Q: One tryptophan near the start of the target chain gives this site much of its character. The target is the zinc finger CGNR domain-containing protein from Paenibacillus, and the binder is a 68-residue minibinder.
Target: MDKLWTDFANSLWHDWRGDGHSEDQLLKPDWQAAFLESWKLRAPLPVPAEEMDTLLRFREHLRDFAIQLSMDATVTREMMNTVNEKLVQSAAVREIRQEDETIRIVWLPQEHTWKSVLSEVAASFAQTLADGQGNRIRICENNNCKWVFLDDTRNRSKRFCDDKMCGNLMKVRRFRERKRSESK
Starting binder: SEEVEFLIEILEEFAEELRAFIRYARSRLAERESGGISEEEVGELRREARRKRHHAKMILSDLDELLQ

In silico complex, binder last:
């Protein structure tokens, strides 16, 4: 299940070429635009140069927190402080809306900035914790992927963000590693 | 050859996942015919498309290594 914060954290594509290089989608204007559109967010495009480092650092914080929570679901003071720092940077107001037959309370950002986008990302992470889903946060065990995902299985046994794709690709890499060690 | 067989299997699985995605997208369009597809549904389709692209690039990386 995709969340706003996991989609943001997964903007860094690891080692997909097999040569140790990552491809950072957050740096790409077309990814930035698609991300905003898919979550109904608005902010200046492309990301202003003076704001990019802030986005990159917050993504690294979220990825670090996801790694920590995947090993131990204890929410730390550091996680709460970092999230609250982003939450307070942008105001949002509540609004009641009806779509079809569903009534919802939605939170509307008061400005259309990347500061506001990061506040929404932080709120999404906070909601995952508040819903008691911190113990479902996992990192894909395929080293060329390493995407953050929420394990929605009954016994929380999912090792890959996509078992059929990432799991099978790991079989290829393990096969190659065995062949290399056998040819010594 | 074992490696080639693994990659063929992965390509077949990816093709089936793409077909399933296309069926899902067409089903949503048909269900929402009178009002069209919602913005939330467009967002979900876009995110799934990004996931497919990510997996495609990982598959291409493995194919490139085989060809080297």
Which tryptophan is it, and what surrounds it?

A: It is the target's W13. W16, W39 and W147 add more aromatic surface nearby, D7 and E37 add negative charge, and K164, R173, R176 and R180 form a basic stretch beside the greasy M165, L169, V172 and F175. In the starting model, binder helix 1 runs along the greasy stretch, while helix 2 places H54 against W13. Every structure here, and every verdict on binding, is a computer prediction; nothing was measured.

Q: Take R46M, in the binder's helix 2. How does it compare with the starting sequence?

A: The R46M mutant is a better predicted binder, so it becomes the parent sequence. R46 lies against the target's E37 and forms a salt bridge with it. M46 gives up that bridge but rests on both E37 and S38. Perhaps an uncharged side chain pays less than arginine for losing water here.

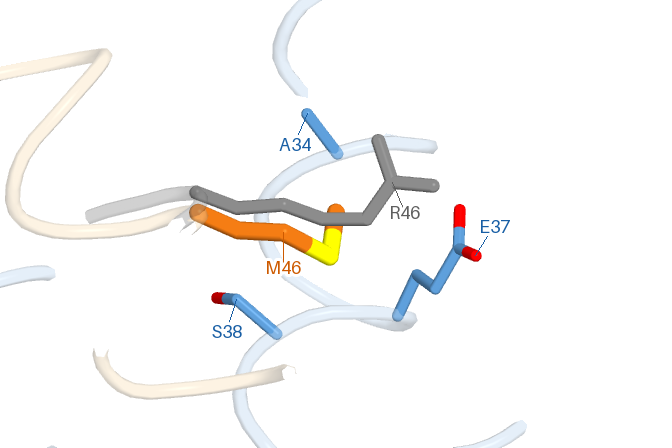
The R46M mutation, with the old side chain gray, the new one orange, and the target's A34, E37 and S38 blue. Only one of the repeated predictions is pictured each time, with dashes for its possible hydrogen bonds; only those that persist from model to model count as bonds in the text.

Q: What about R53V/I59M/S61W/L66Q, four mutations along helix 2?

A: This mutant is predicted to diminish binding, and the parent sequence stays. Before the change, R53 sits against W13 and I59 against L169, while S61 and L66 only graze W16 and R176. Afterwards the model cannot place the binder with confidence, so no new contacts can be read. The bulk of W61 may be hard to fit, but the four mutations cannot be separated.

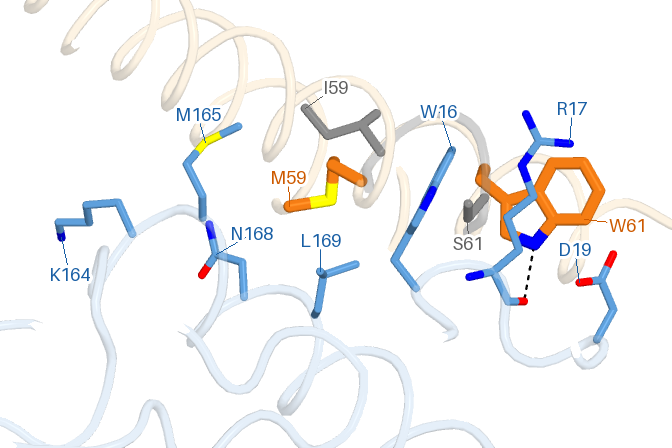
The S61W and I59M mutations, with the target's W16, R17, D19, K164, M165, N168 and L169.

Q: And R47E, which reverses a charge on helix 2?

A: It is a far poorer predicted binder, and it is not kept. In the parent sequence, R47's side chain hydrogen-bonds to the backbone of the target's S38 and lies against W39. With E47, the binder has no reliable predicted placement. A likely reason is repulsion, since the target's acidic D2 and D7 are close by.

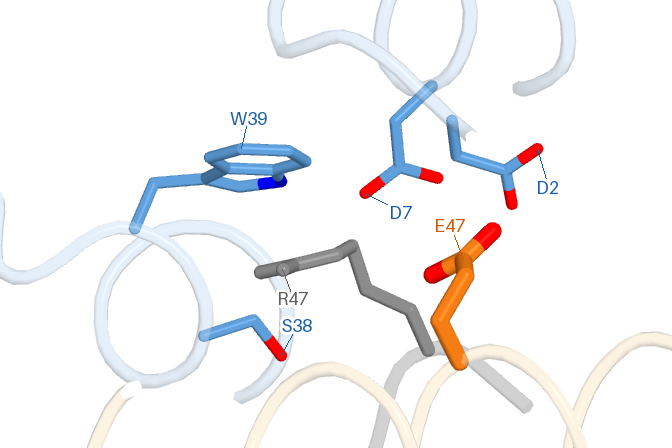
The R47E mutation, with the target's D2, D7, S38 and W39.

Q: Now R32I/E65A, one mutation at the end of helix 1 and one near the end of helix 2?

A: Binding is predicted to improve, and both mutations carry forward. That is surprising at position 65, where E65 touches W16 and makes salt bridges with R176 and R180, while A65 merely brushes R176. Position 32 has no steady target contact before or after. The contacts don't explain the gain, and the pair can't be split.

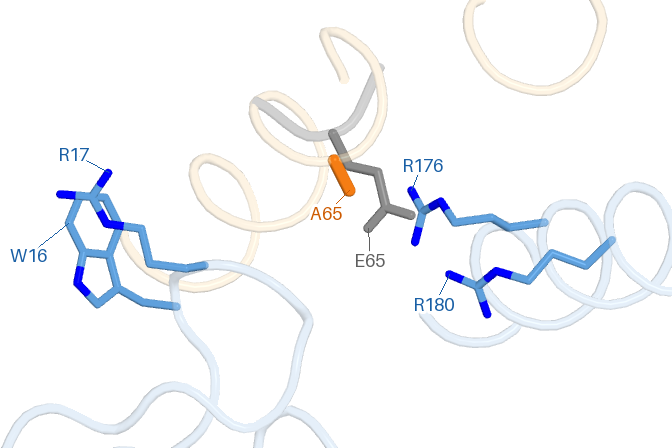
The E65A mutation, with the target's W16, R17, R176 and R180.

Q: How does S38A/E39N/R50M fare, with its mutations around the start of helix 2 and further along it?

A: It is predicted to bind about as well as the parent sequence, which stays unchanged. A38 loses a hydrogen bond to the target's D100, and N39 has less contact with K40. M50 loses R50's salt bridge to D7 and hydrogen bond to S38, but rests on W13 and W31. Greasy contact with the tryptophans may offset the lost polar ones.

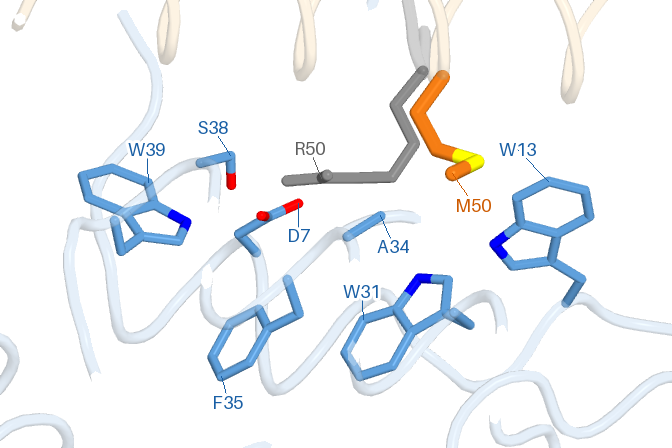
The R50M mutation, with the target's D7, W13, W31, A34, F35, S38 and W39.

Q: D62E/A65E/L66A lengthens one acid, puts glutamate back at 65 and trims 66. What happens?

A: This mutant is a better predicted binder and becomes the parent sequence. D62 bridges to R173; E62 bridges to both R173 and R176 and hydrogen-bonds to N144. E65 bridges to the same two arginines, whereas A65 hardly reached R176. Position 66 only skims R176 either way. More negative charge facing a basic patch plausibly helps, though the three mutations arrive together.

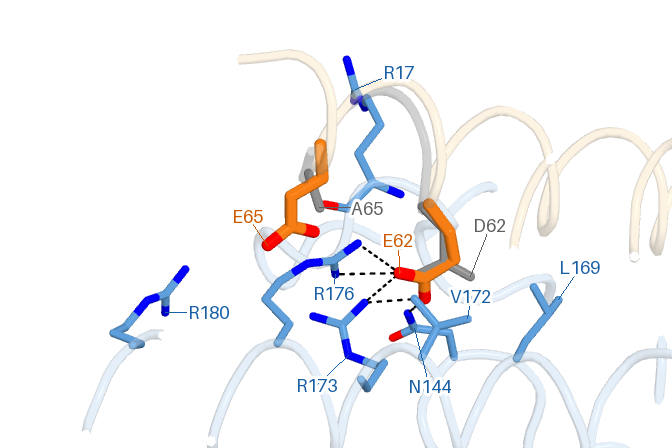
The D62E and A65E mutations, with the target's R17, N144, L169, V172, R173, R176 and R180.

Q: Next, F6M/E17D/R53K/H55Q, two mutations on each helix?

A: Binding is predicted to improve again, and all four are carried forward. M6 keeps F6's contact with V172 and shifts from N168 to F175. E17 sits near both D162, a like charge, and K164, its salt-bridge partner; D17 reaches neither. K53 still lies against W13, and Q55 gains a hydrogen bond to D162 while staying on M165. Easing the repulsion at D162 may help, but no single mutation can claim the gain.

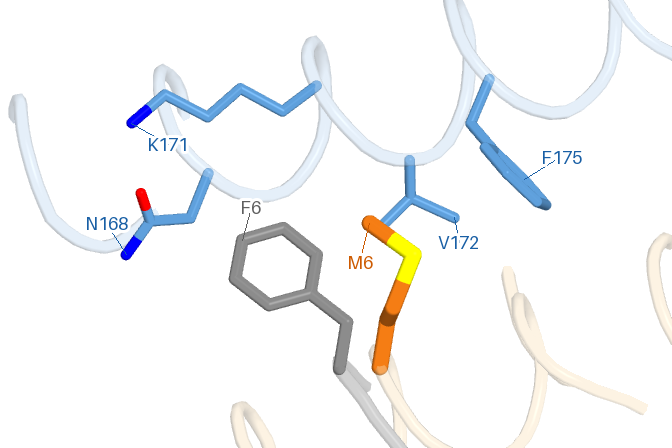
The F6M mutation, with the target's N168, K171, V172 and F175.

Q: What does E40T/M58Y/Q68V do, with changes at both ends of helix 2 and in its middle?

A: It is a much poorer predicted binder, and the parent sequence stands. T40 gains hydrogen bonds to the target's K40 and E99, and Y58 gains one to N142. However, Y58 gives up M58's contact with C145, V68 loses Q68's contact with W16, and H54 loses its hydrogen bond to W147. Tyrosine's rigid ring may disturb its neighbors, though the mutations are not separated.

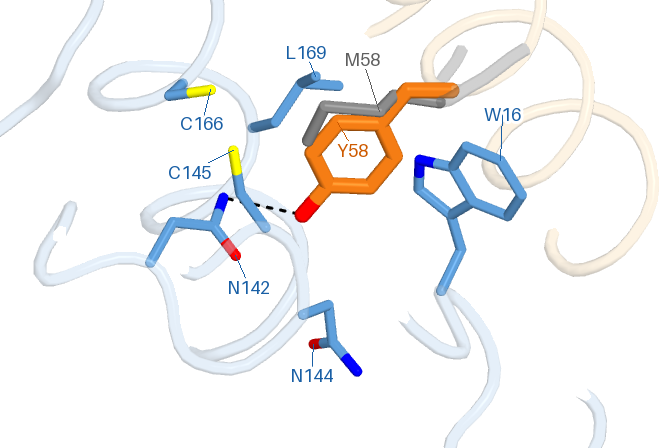
The M58Y mutation, with the target's W16, N142, N144, C145, C166 and L169.

Q: And H54N/S61T, both on helix 2?

A: Predicted binding falls sharply, so neither is kept. H54 touches W13, C145 and W147 and hydrogen-bonds to W147; N54 keeps only W13. S61 hydrogen-bonds to W16 through both its side chain and its backbone, while T61 rests on R17 instead. Losing histidine's aromatic ring among tryptophans is a plausible cause, but this mutant alone can't say which mutation matters more.

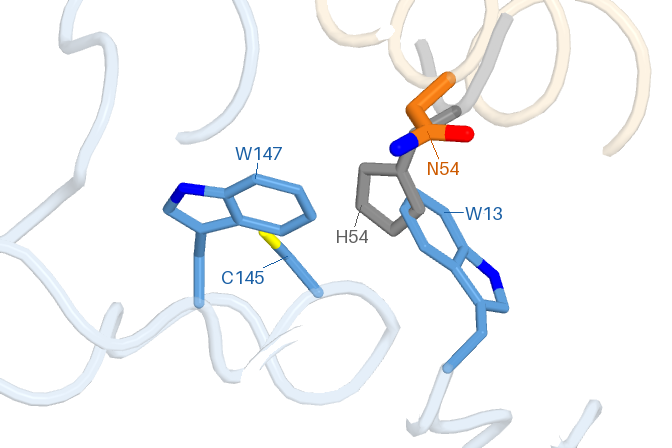
The H54N mutation, with the target's W13, C145 and W147.

Q: Then E3M/M46R, which removes an acid from helix 1 and restores arginine at 46?

A: The double mutant is a poorer predicted binder, and the parent sequence is retained. M3 still covers V172, F175 and R176 but loses E3's salt bridge to R176. R46 only grazes E37, whereas M46 rests on E37 and S38. The lost charge pairing may contribute, though the two effects can't be divided.

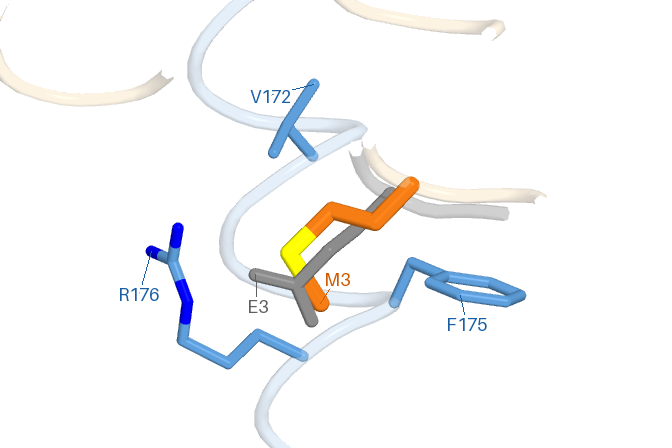
The E3M mutation, with the target's V172, F175 and R176.

Q: How about R47M/E65Y/Q68Y, which swaps three polar side chains for larger or greasier ones?

A: It is predicted to diminish binding, and none of it is adopted. M47 keeps W39 but loses the hydrogen bond to S38's backbone. Y65 touches W16, R17, R176 and R180, yet its one hydrogen bond to R180 replaces three salt bridges. Y68 loses W16. An uncharged tyrosine is probably a weaker partner for arginines, but the blame stays shared.

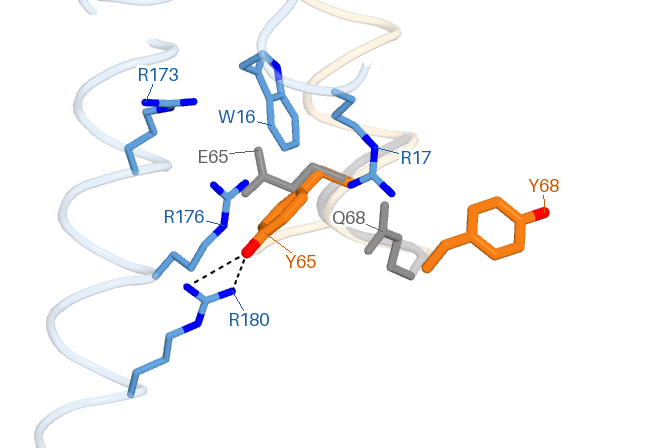
The E65Y and Q68Y mutations, with the target's W16, R17, R173, R176 and R180.

Q: E2R/R51K changes one charge and keeps another. Does it matter?

A: Hardly: predicted binding is about level, and the parent sequence stays. R2 rests on F175 just as E2 does. K51 loses R51's salt bridge to D2 and only skims W147, which suggests that this bridge adds little.

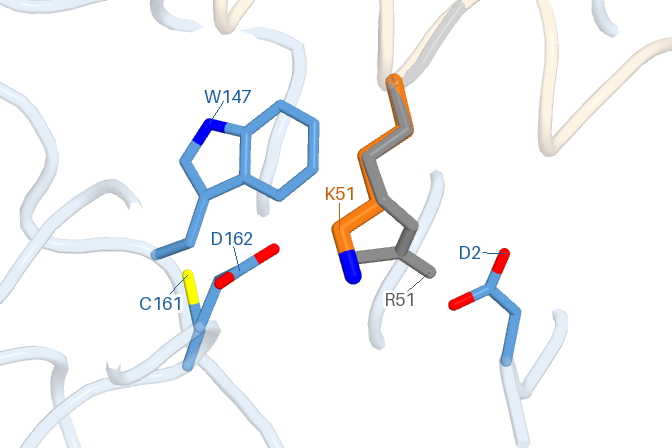
The R51K mutation, with the target's D2, W147, C161 and D162.

Q: And H54N by itself?

A: Alone, it is still a far poorer predicted binder, and it is rejected. As in the double mutant, N54 keeps W13 but loses C145 and W147, including the hydrogen bond. This isolates position 54: H54N is enough for a large predicted loss, probably because asparagine is smaller and has no aromatic ring.

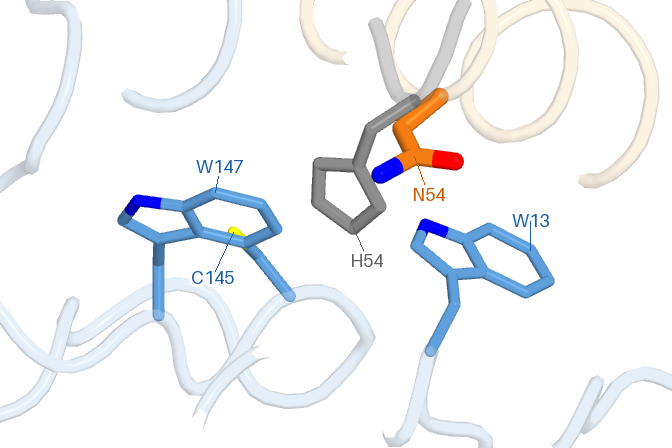
The H54N mutation on its own, with the target's W13, C145 and W147.

Q: What about Q55K, close to the target's D162?

A: It makes no clear difference to predicted binding, so Q55 stays. Q55 hydrogen-bonds to D162 and rests on M165; K55 touches D162, M165 and C166. Both side chains are long and polar, which may be why either is tolerated.

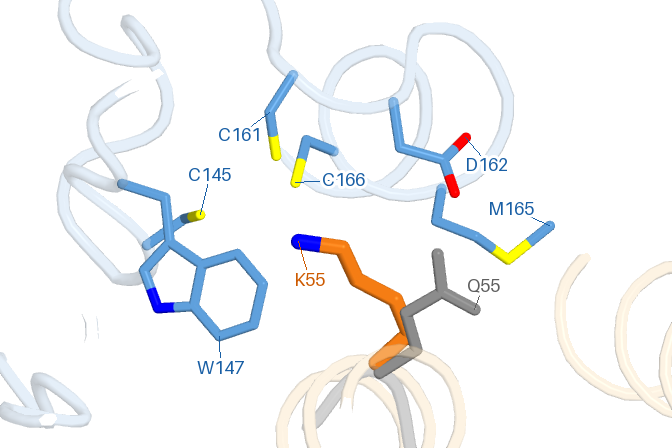
The Q55K mutation, with the target's C145, W147, C161, D162, M165 and C166.

Q: And E39A, at the start of helix 2?

A: Again the prediction is roughly even, and E39 is retained. E39 lies against the target's K40, which A39 scarcely meets. That contact seems to carry little weight.

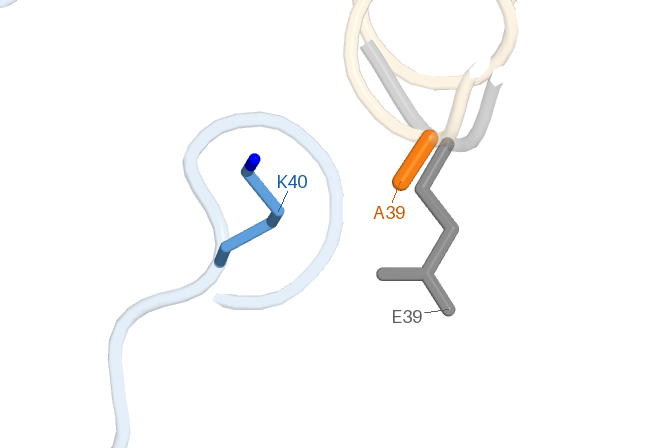
The E39A mutation, with the target's K40.

Q: Finally for position 58, how does M58G/Q68M do?

A: It is a poorer predicted binder, and the parent sequence holds. M58 covers N144, C145, C166 and L169, whereas G58 just grazes W16 and L169. M68 loses Q68's contact with W16. Glycine has no side chain to fill the space, a likely part of the loss, though Q68M may share in it.

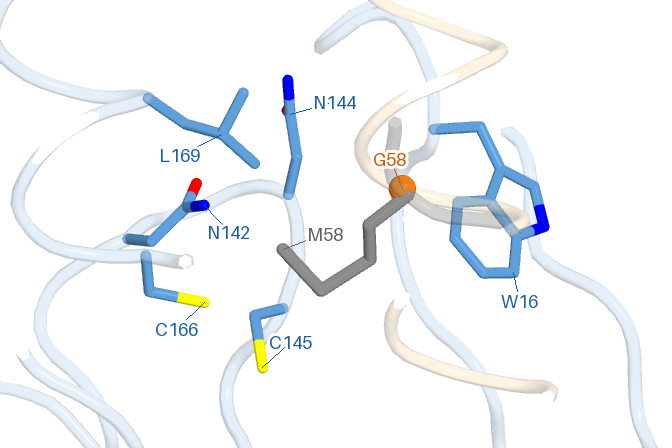
The M58G mutation, with the target's W16, N142, N144, C145, C166 and L169.

Q: Which sequence is the overall best, then?

A: It is the F6M/E17D/R53K/H55Q mutant, which also carries R46M, R32I, D62E and L66A, with E65 back as in the start. It is a far better predicted binder than the starting sequence.
Final binder: SEEVEMLIEILEEFAEDLRAFIRYARSRLAEIESGGISEEEVGELMREARRKKHQAKMILSELDEALQ

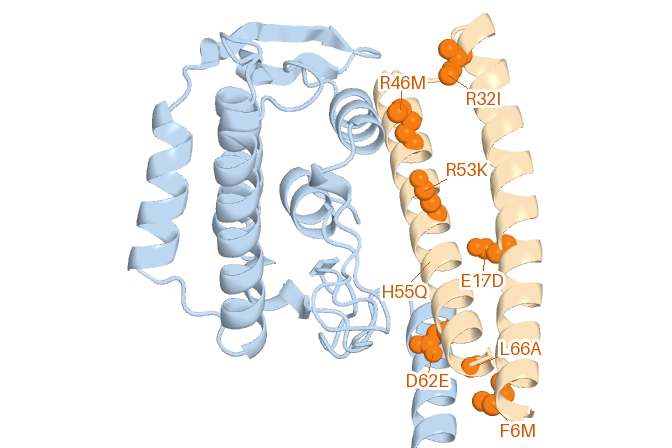
The whole final complex, with the target pale blue, the binder pale orange, and the side chains that differ from the start shown as orange spheres.

Q: What does this target want from a binder?

A: The predictions favor histidine at 54, set among W13, C145 and W147; it has the clearest support, and asparagine should be avoided. They favor arginine at 47, reaching S38's backbone and W39. Glutamate there is strongly disfavored, and methionine appears only in a poorer triple mutant. At 46, methionine beats arginine in the one direct comparison.

Facing R173 and R176, acids at 3, 62 and 65 look suitable, but the evidence is mixed: E65A also appears in an improved mutant. At 58, a flexible, greasy methionine looks better than tyrosine or glycine, although Q68 changes alongside it both times. Greasy side chains at 6, 7, 10, 14 and 59 suit M165, L169, V172 and F175, though 7, 10 and 14 are never varied. Serine at 61 fits beside W16, but its replacements are tested only in combination.

Positions 39 and 55 look tolerant, as does 51 in its one conservative swap. Above all, the predictions advise against putting negative charge near D2 and D7, or giving up the histidine at W13.